The target was LiaR, a transcriptional regulatory protein from the PVC group of bacteria; the sequence used may cover only part of it.

Target sequence: MDKLIRVMLVEDHPEYREVIDLALRDEVDIQLVSQVGSSERALRILQDRSDFVVPDLVLLDLNLPGKSGLETLPQFRRTCPGLKVIVLSQSNDESDVLRAIQLGASGYLLKSSTVDQIVDAIRTVATGGALLGSGIAKFILSSLQARLPNEELDDALSQREMEILTLLGEGCVKKEIARDLEISVSTVATYIRRIYDKLDVQNAPAAIAKAYRAGIFPLDEGASSHGDGDL

The site centred on a largely hydrophobic helix and the loops beside it, with a more polar helical surface nearby. The starting design, a 78-residue minibinder, met it with one helix and several strands.

Starting sequence: SPPAFYEVRFRLNGINSVTIPLPSLEMVRALARELVKVLREEGIRNIRLERSPDGREYDIFWRDKKGRRMHIEIEVLN

Predicted starting complex, target first:
């Protein structure tokens, strides 16, 4: 009850300002304390600080006359470092979403969002959370997947997989492998599961045995064919 | 008071990576959950999401349509 979220709206279209005003009117914990048509005006209000109600967050339209919301977003952050910024956009373009995040936005919404989505975003961001659409997640996923090797598993282990399998064969545990290769234990676990999948086995002893049978380990890897007995 | 940006690395199967700046650990959590959501929308059903206690590492495990084991590691580098 005592926590009131104070919102500034930066939007030049009066119809959309009315939509936001109506959406927030019935929310007892949210107050629209300022509506302005340009980033320049918004920044002057924030800079001139004369006992006006200071907002907790700003809804910033990217498609403003004059300077775009993206161009001015860093100035909002510099003027009021604690101010949360939710950007509003006509499109879910990955480049605009990523850019807004890099400039310090806490949320990114489409202007086609429902009233409930807008209210939820305001509450989430005001309490220290973050709200993202699917655009940046899709961008990350496609970027990672576009660089996957084109080969199916052609039974060849990668160089790193071979290194890890060799260390397993030497009796190293995951923590030792992680330390030796300067990667996380969870990354080592991932490589081990890939090795097991490529070799069609379920555990390290089976993987090692199969590697020897398939000729994946060189015969002269620390062992003599005439049995010096060091196994 | 300065805005701290976390350097966040997303790594697929220990090999392919992308690193992006994110302004908060809450954004890292939100992005990890959104990645799971996107995978579900693509029809992936058996997705595991694991988070470190300090919220600085996330691991997403699934199998792709060819049955390959897939792993995204999300790691805050700073």
């Amino acid at each position: 009850m005592d926590k009131l979220i104070r919102v500034m709206l930066v939007e030049d279209h009066p119809e959309y300002r009315e939509v936001i005003d109506l959406a927030l009117r019935d929310e007892v914990d949210i107050q629209l304390v300022s509506q302005v048509g340009s980033s320049e005006r918004a920044l002057r209000i924030l800079q001139d600080r004369s006992d006006f109600v200071v907002p907790d967050l700003v809804l910033l339209d990217l498609n403003l006359p004059g300077k775009s919301g993206l161009e001015t977003l860093p100035q909002f952050r510099r003027t009021c470092p604690g101010l949360k910024v939710i950007v509003l956009s006509q499109s879910n373009d990955e480049s605009d979403v990523l850019r807004a995040i890099q400039l310090g936005a806490s949320g990114y919404l489409l202007k086609s969002s429902t009233v409930d989505q807008i209210v939820d975003a305001i509450r989430t961001v005001a309490t220290g959370g973050a709200l993202l659409g699917s655009g940046i997640a899709k961008f990350i996923l496609s970027s990672l997947q576009a660089r996957l090797p084109n080969e199916e598993l052609d039974d060849a282990l990668s160089q790193r997989e071979m290194e890890i399998l060799t260390l397993l064969g030497e009796g190293c545990v995951k923590k030792e492998i992680a330390r030796d290769l300067e990667i996380s234990v969870s990354t080592v676990a991932t490589y081990i599961r890939r090795i097991y999948d490529k070799l069609d086995v379920q555990n390290a002893p089976a993987a090692i045995a199969k590697a020897y049978r398939a000729g994946i380990f060189p015969l002269d890897e620390g062992a003599s064919s005439h049995g010096d007995g060091d196994l | 008071s300065p805005p701290a940006f976390y350097e966040v690395r997303f790594r697929l199967n220990g090999i392919n990576s992308v690193t992006i700046p994110l302004p908060s650990l809450e954004m890292v959590r939100a992005l990890a959950r959104e990645l799971v959501k996107v995978l579900r929308e693509e029809g992936i059903r058996n997705i595991r999401l694991e988070r470190s206690p300090d919220g600085r590492e996330y691991d997403i495990f699934w199998r792709d349509k060819k049955g390959r084991r897939m792993h995204i590691e999300i790691e805050v580098l700073n």

All structures and binding outcomes here were computed predictions, with no experimental support. Each mutant was made from the current lead, initially the starting design, and compared with it.

L31I left predicted binding unchanged. In the binder's helix, leucine had rested against target L132, I136, A137 and I140. Isoleucine kept all but A137 in a shifted pose, suggesting that this patch accepted either aliphatic shape.

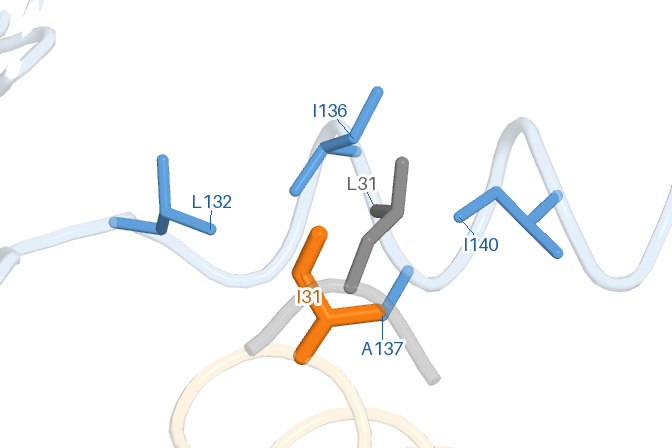
L31I is shown with target L132, I136, A137 and I140, with the old side chain gray, the new one orange and the target's residues blue. These views use one predicted model apiece and draw its polar contacts as dashes; the text follows the consensus of the predictions, so the two can differ.

The predicted effect of L12Y/I15Y/L22W, in the first two strands, was neutral. Y12 added a hydrogen bond to target Q145, Y15 only grazed the target, and W22 reached target I101, L132 and I140. The binder moved, however, and its N16 and V18 lost interactions with target L144, possibly cancelling those gains.

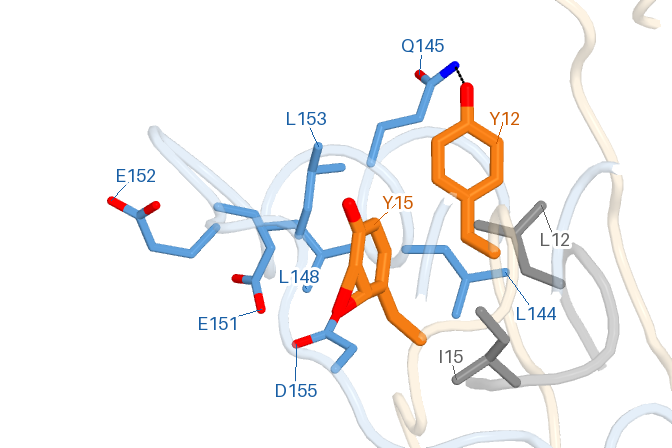
L12Y and I15Y are shown near target L144, Q145, L148, L153 and D155.

L39M made no difference to predicted binding. Methionine met target L141 as leucine had, consistent with an exchange between similar hydrophobic residues. A shift in pose also brought its helix neighbours L35 and V38 against L141, without evident benefit.

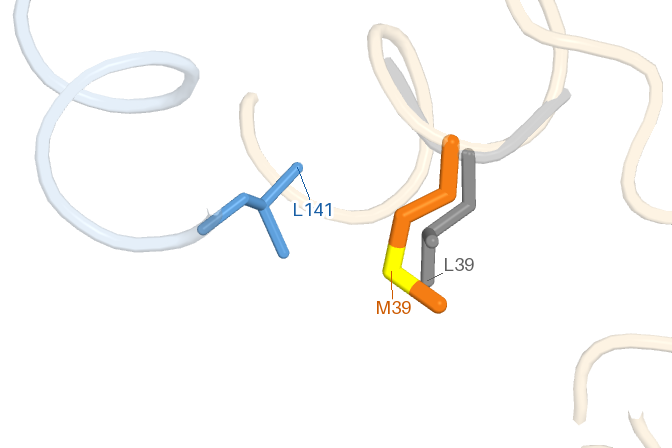
L39M appears beside target L141, with the old binder overlaid on the new pose.

F10L/V18F/F61V was predicted to bind about as well as the current lead. Among these strand residues, the smaller L10 gave up target I140 while the larger F18 picked up I140 and S143, so one may have compensated for the other. Both retained target L144, and V61 lost a faint contact with target R193.

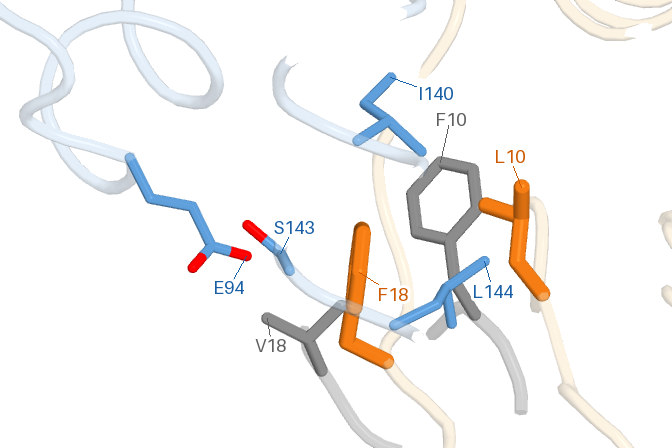
V18F and F10L are shown with target E94, I140, S143 and L144.

With P21R/R69P, predicted binding was unchanged. Binder P21, in the second strand, had leaned on target Q102, which arginine only brushed. In the fifth strand, proline removed marginal contacts with target R193 and D197.

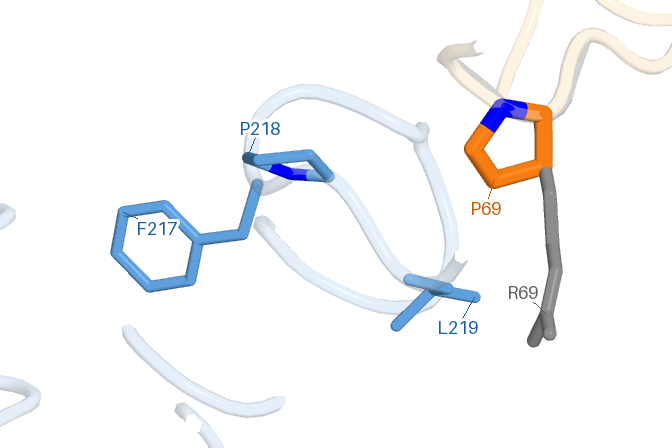
R69P is shown with target F217, P218 and L219, with the old binder overlaid on the new pose.

N16S/P21R improved predicted binding and became the current lead. In the second strand, S16 preserved asparagine's hydrogen bond to the backbone of target L144 but not the one to R147. R21 again only skimmed target Q102, while binder P23 gained contact with target G104. These contacts did not clearly explain the gain, and neither mutation was tested alone.

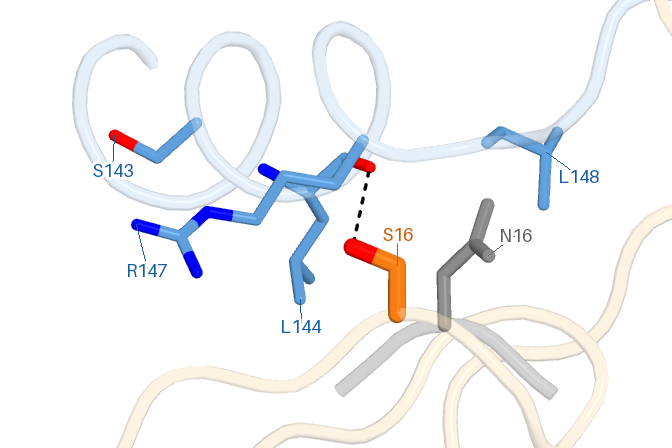
N16S is shown among target S143, L144, R147 and L148.

E57R/R69N had a neutral predicted effect. The original strand residues had only fleeting contact with target S184 and R194, respectively, and their replacements made no steady contact in the shifted pose, so there was probably little to lose.

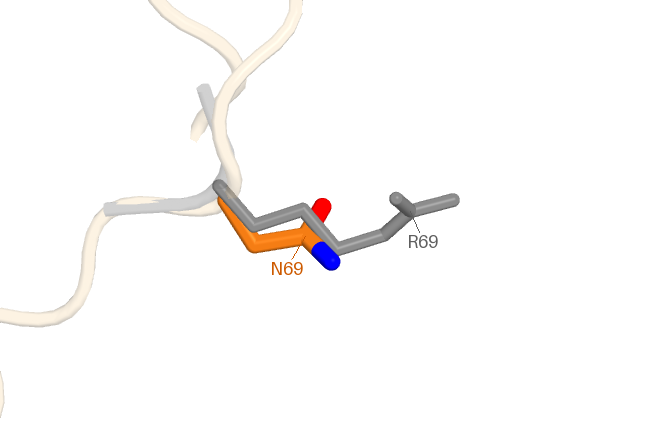
R69N is shown with the old binder overlaid on the new pose and no target residue near enough to draw.

For I20Y, in the second strand, the predicted effect was positive, and the mutation was carried forward. Isoleucine had contacted only target L98, whereas tyrosine spanned L98, Q102 and I140. Its larger ring and polar tip plausibly suited this mixed surface. Elsewhere, binder V18 reached target R147, and binder E41 formed a salt bridge with target K138.

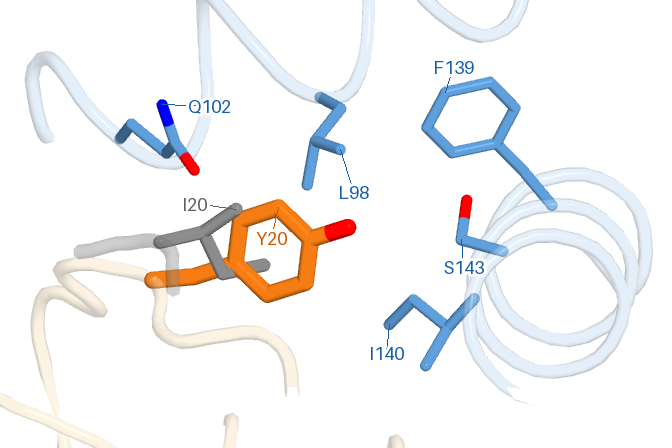
I20Y is shown with target L98, Q102, F139, I140 and S143.

R21L was predicted to bind worse. Both side chains only grazed target I101 and Q102, so local contacts offered no explanation. The salt bridge from binder E41 to target K138 disappeared, although its importance was uncertain.

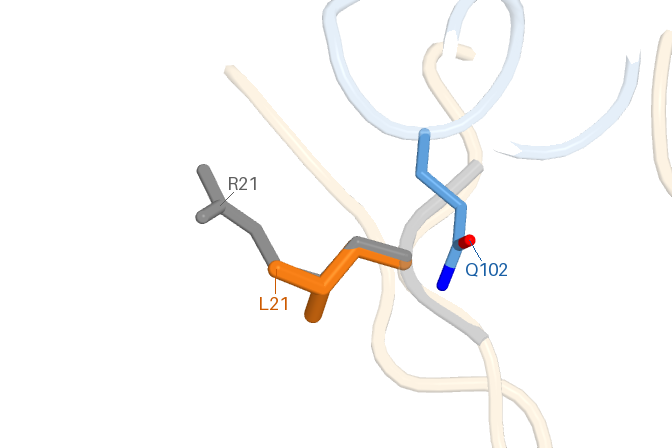
R21L appears next to target Q102.

Predicted binding stayed level with I15R/K65L. In the second strand, R15 kept target P149 and E152 and formed a salt bridge with the latter, but lost target R160 as the pose shifted. Loop position 65 had no steady contact either way. The new charge pair brought no net advantage in this combination.

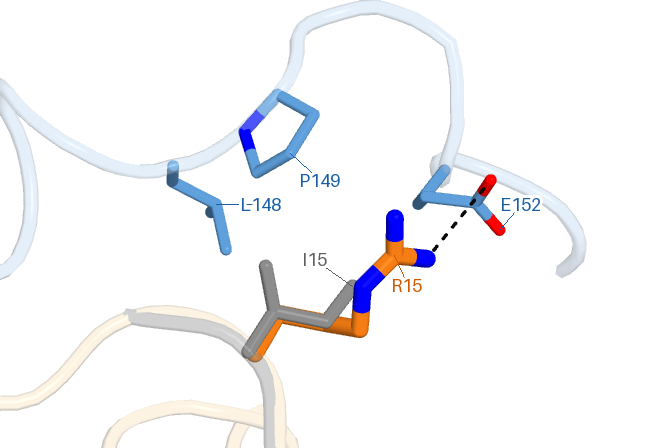
I15R is shown with target L148, P149 and E152, with the old binder overlaid on the new pose.

P23L reduced predicted binding. Proline, in the loop before the binder's helix, had sat against target I101 and G104; leucine exchanged I101 for R77. The pose shifted, binder A4 lost its backbone hydrogen bond to target R77, and the binder's E41 salt bridge broke. The compact, rigid proline may have held this loop in position.

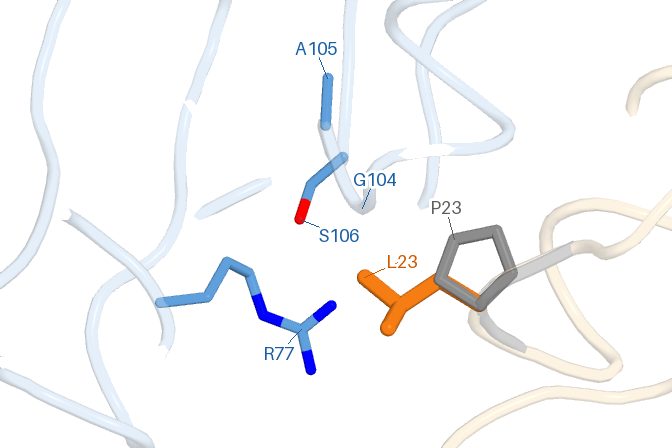
P23L is shown with target R77, G104, A105 and S106, with the old binder overlaid on the new pose.

The predicted effect of F5H/L12V/V38I was strongly negative. In the binder's first loop, H5 lost phenylalanine's contacts with target L103 and G104. The shorter V12 no longer reached target Q145, while I38 retained target A137 and K138. The pose moved, and binder S16 and I72 lost their packing against target L144. Reduced hydrophobic coverage was a plausible cause, but no single mutation could be blamed.

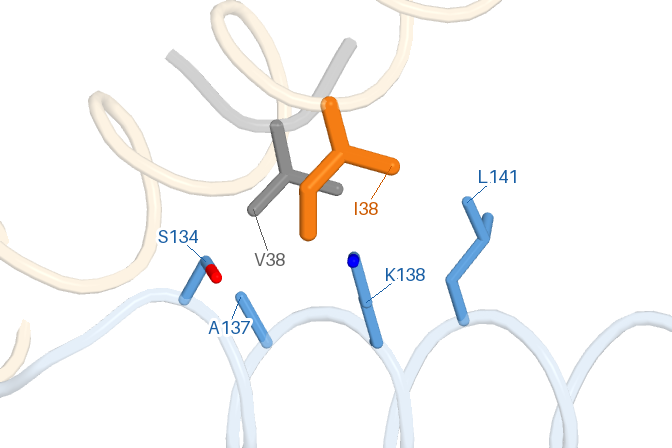
V38I is shown with target S134, A137, K138 and L141.

R11Y/E34F was predicted to bind worse than the current lead. In the first strand, tyrosine lost arginine's hydrogen bond to the backbone of target E182. In the helix, F34 lay more closely against target L132, G133 and S134 than glutamate had. Binder S16 and I72 again lost packing against target L144, and these losses may have outweighed the added contact.

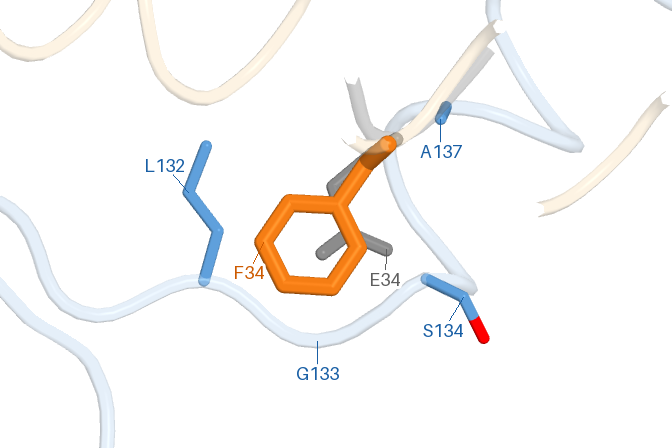
E34F appears alongside target L132, G133, S134 and A137.

With V8T/A30V/E34Q, predicted binding improved, and this mutant became the current lead. Strand position 8 remained off the interface. In the helix, V30 firmed up a slight contact with target A130, and Q34 hydrogen-bonded to the backbone of target L132, which glutamate had only brushed. An amide can donate such a bond, unlike a charged carboxylate, though the mutations' contributions were not separated. Binder R21 gained a backbone hydrogen bond to target Q102. The binder's E41 salt bridge was lost here too, suggesting it was dispensable.

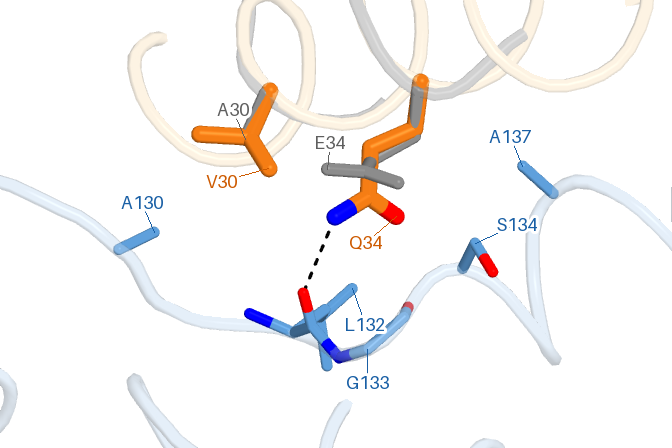
E34Q and A30V are shown with target A130, L132, G133, S134 and A137.

E26F sharply reduced predicted binding. Near the start of the binder's helix, phenylalanine added target A130 to glutamate's contact with G129. Elsewhere, backbone hydrogen bonds from binder N13 to target Y191 and from binder R21 to target Q102 vanished. The bulky ring may have fitted poorly against this glycine-rich loop, or the lost charge may have mattered.

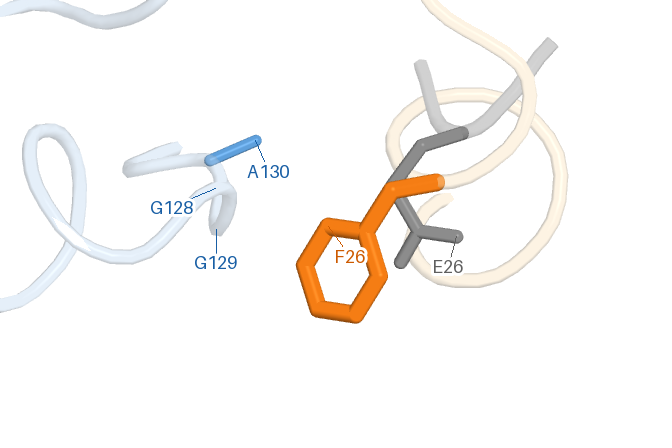
E26F is shown by target G128, G129 and A130.

L22M/D59N left predicted binding essentially the same. In the strands, M22 grazed target I101 as leucine had, and N59 lost a faint contact with target S186. Binder R63 also lost its salt bridge with target D197, at no apparent net cost.

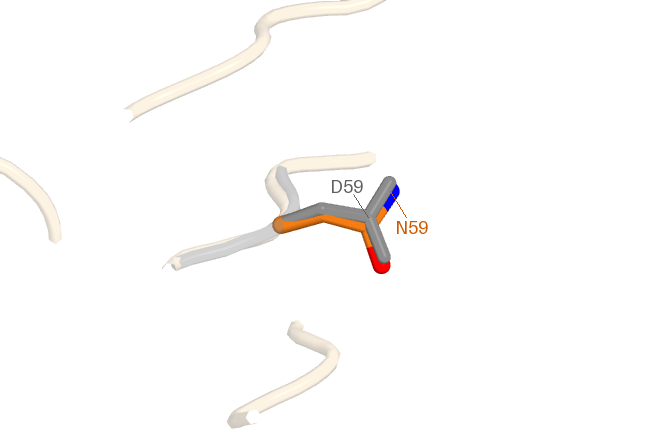
D59N is shown with the old binder overlaid on the new pose and no target residue close enough to include.

The best design overall carried V8T/N16S/I20Y/P21R/A30V/E34Q. It was predicted to bind far better than the starting design, with a confidently modelled interface.

Final sequence: SPPAFYETRFRLNGISSVTYRLPSLEMVRVLARQLVKVLREEGIRNIRLERSPDGREYDIFWRDKKGRRMHIEIEVLN

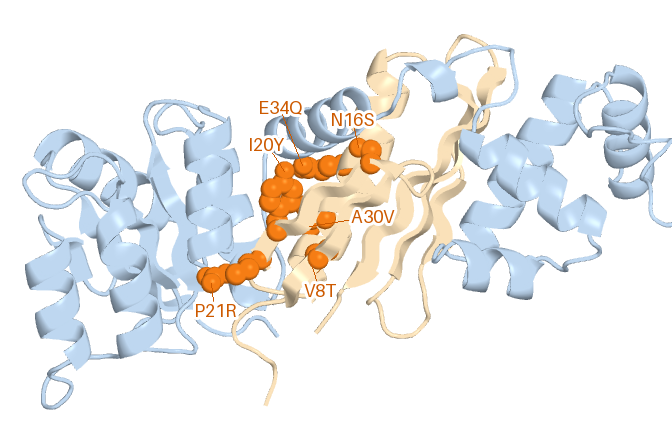
The final complex is shown with the target pale blue, the binder pale orange and side chains that differ from the start as orange spheres.

Overall, the predictions favored hydrophobic coverage of the target from L132 to L148, supplied by binder F10, L12, V18 and I72 around target L144, and by M27, L31, L35 and V38 along the binder's helix. Tyrosine at binder position 20, bridging target L98, Q102 and I140, gave the only gain traceable to one mutation. The favored combinations also included a small hydrophobic residue at 30 and polar side chains at 16 and 34 that bonded to the target's backbone. Arginine was preferred to leucine at 21, proline to leucine at 23, and glutamate strongly to phenylalanine at 26. The predictions argued against combinations that loosened packing around target L144, including one that also replaced binder F5, and they did not reliably reward extra bulk or peripheral salt bridges.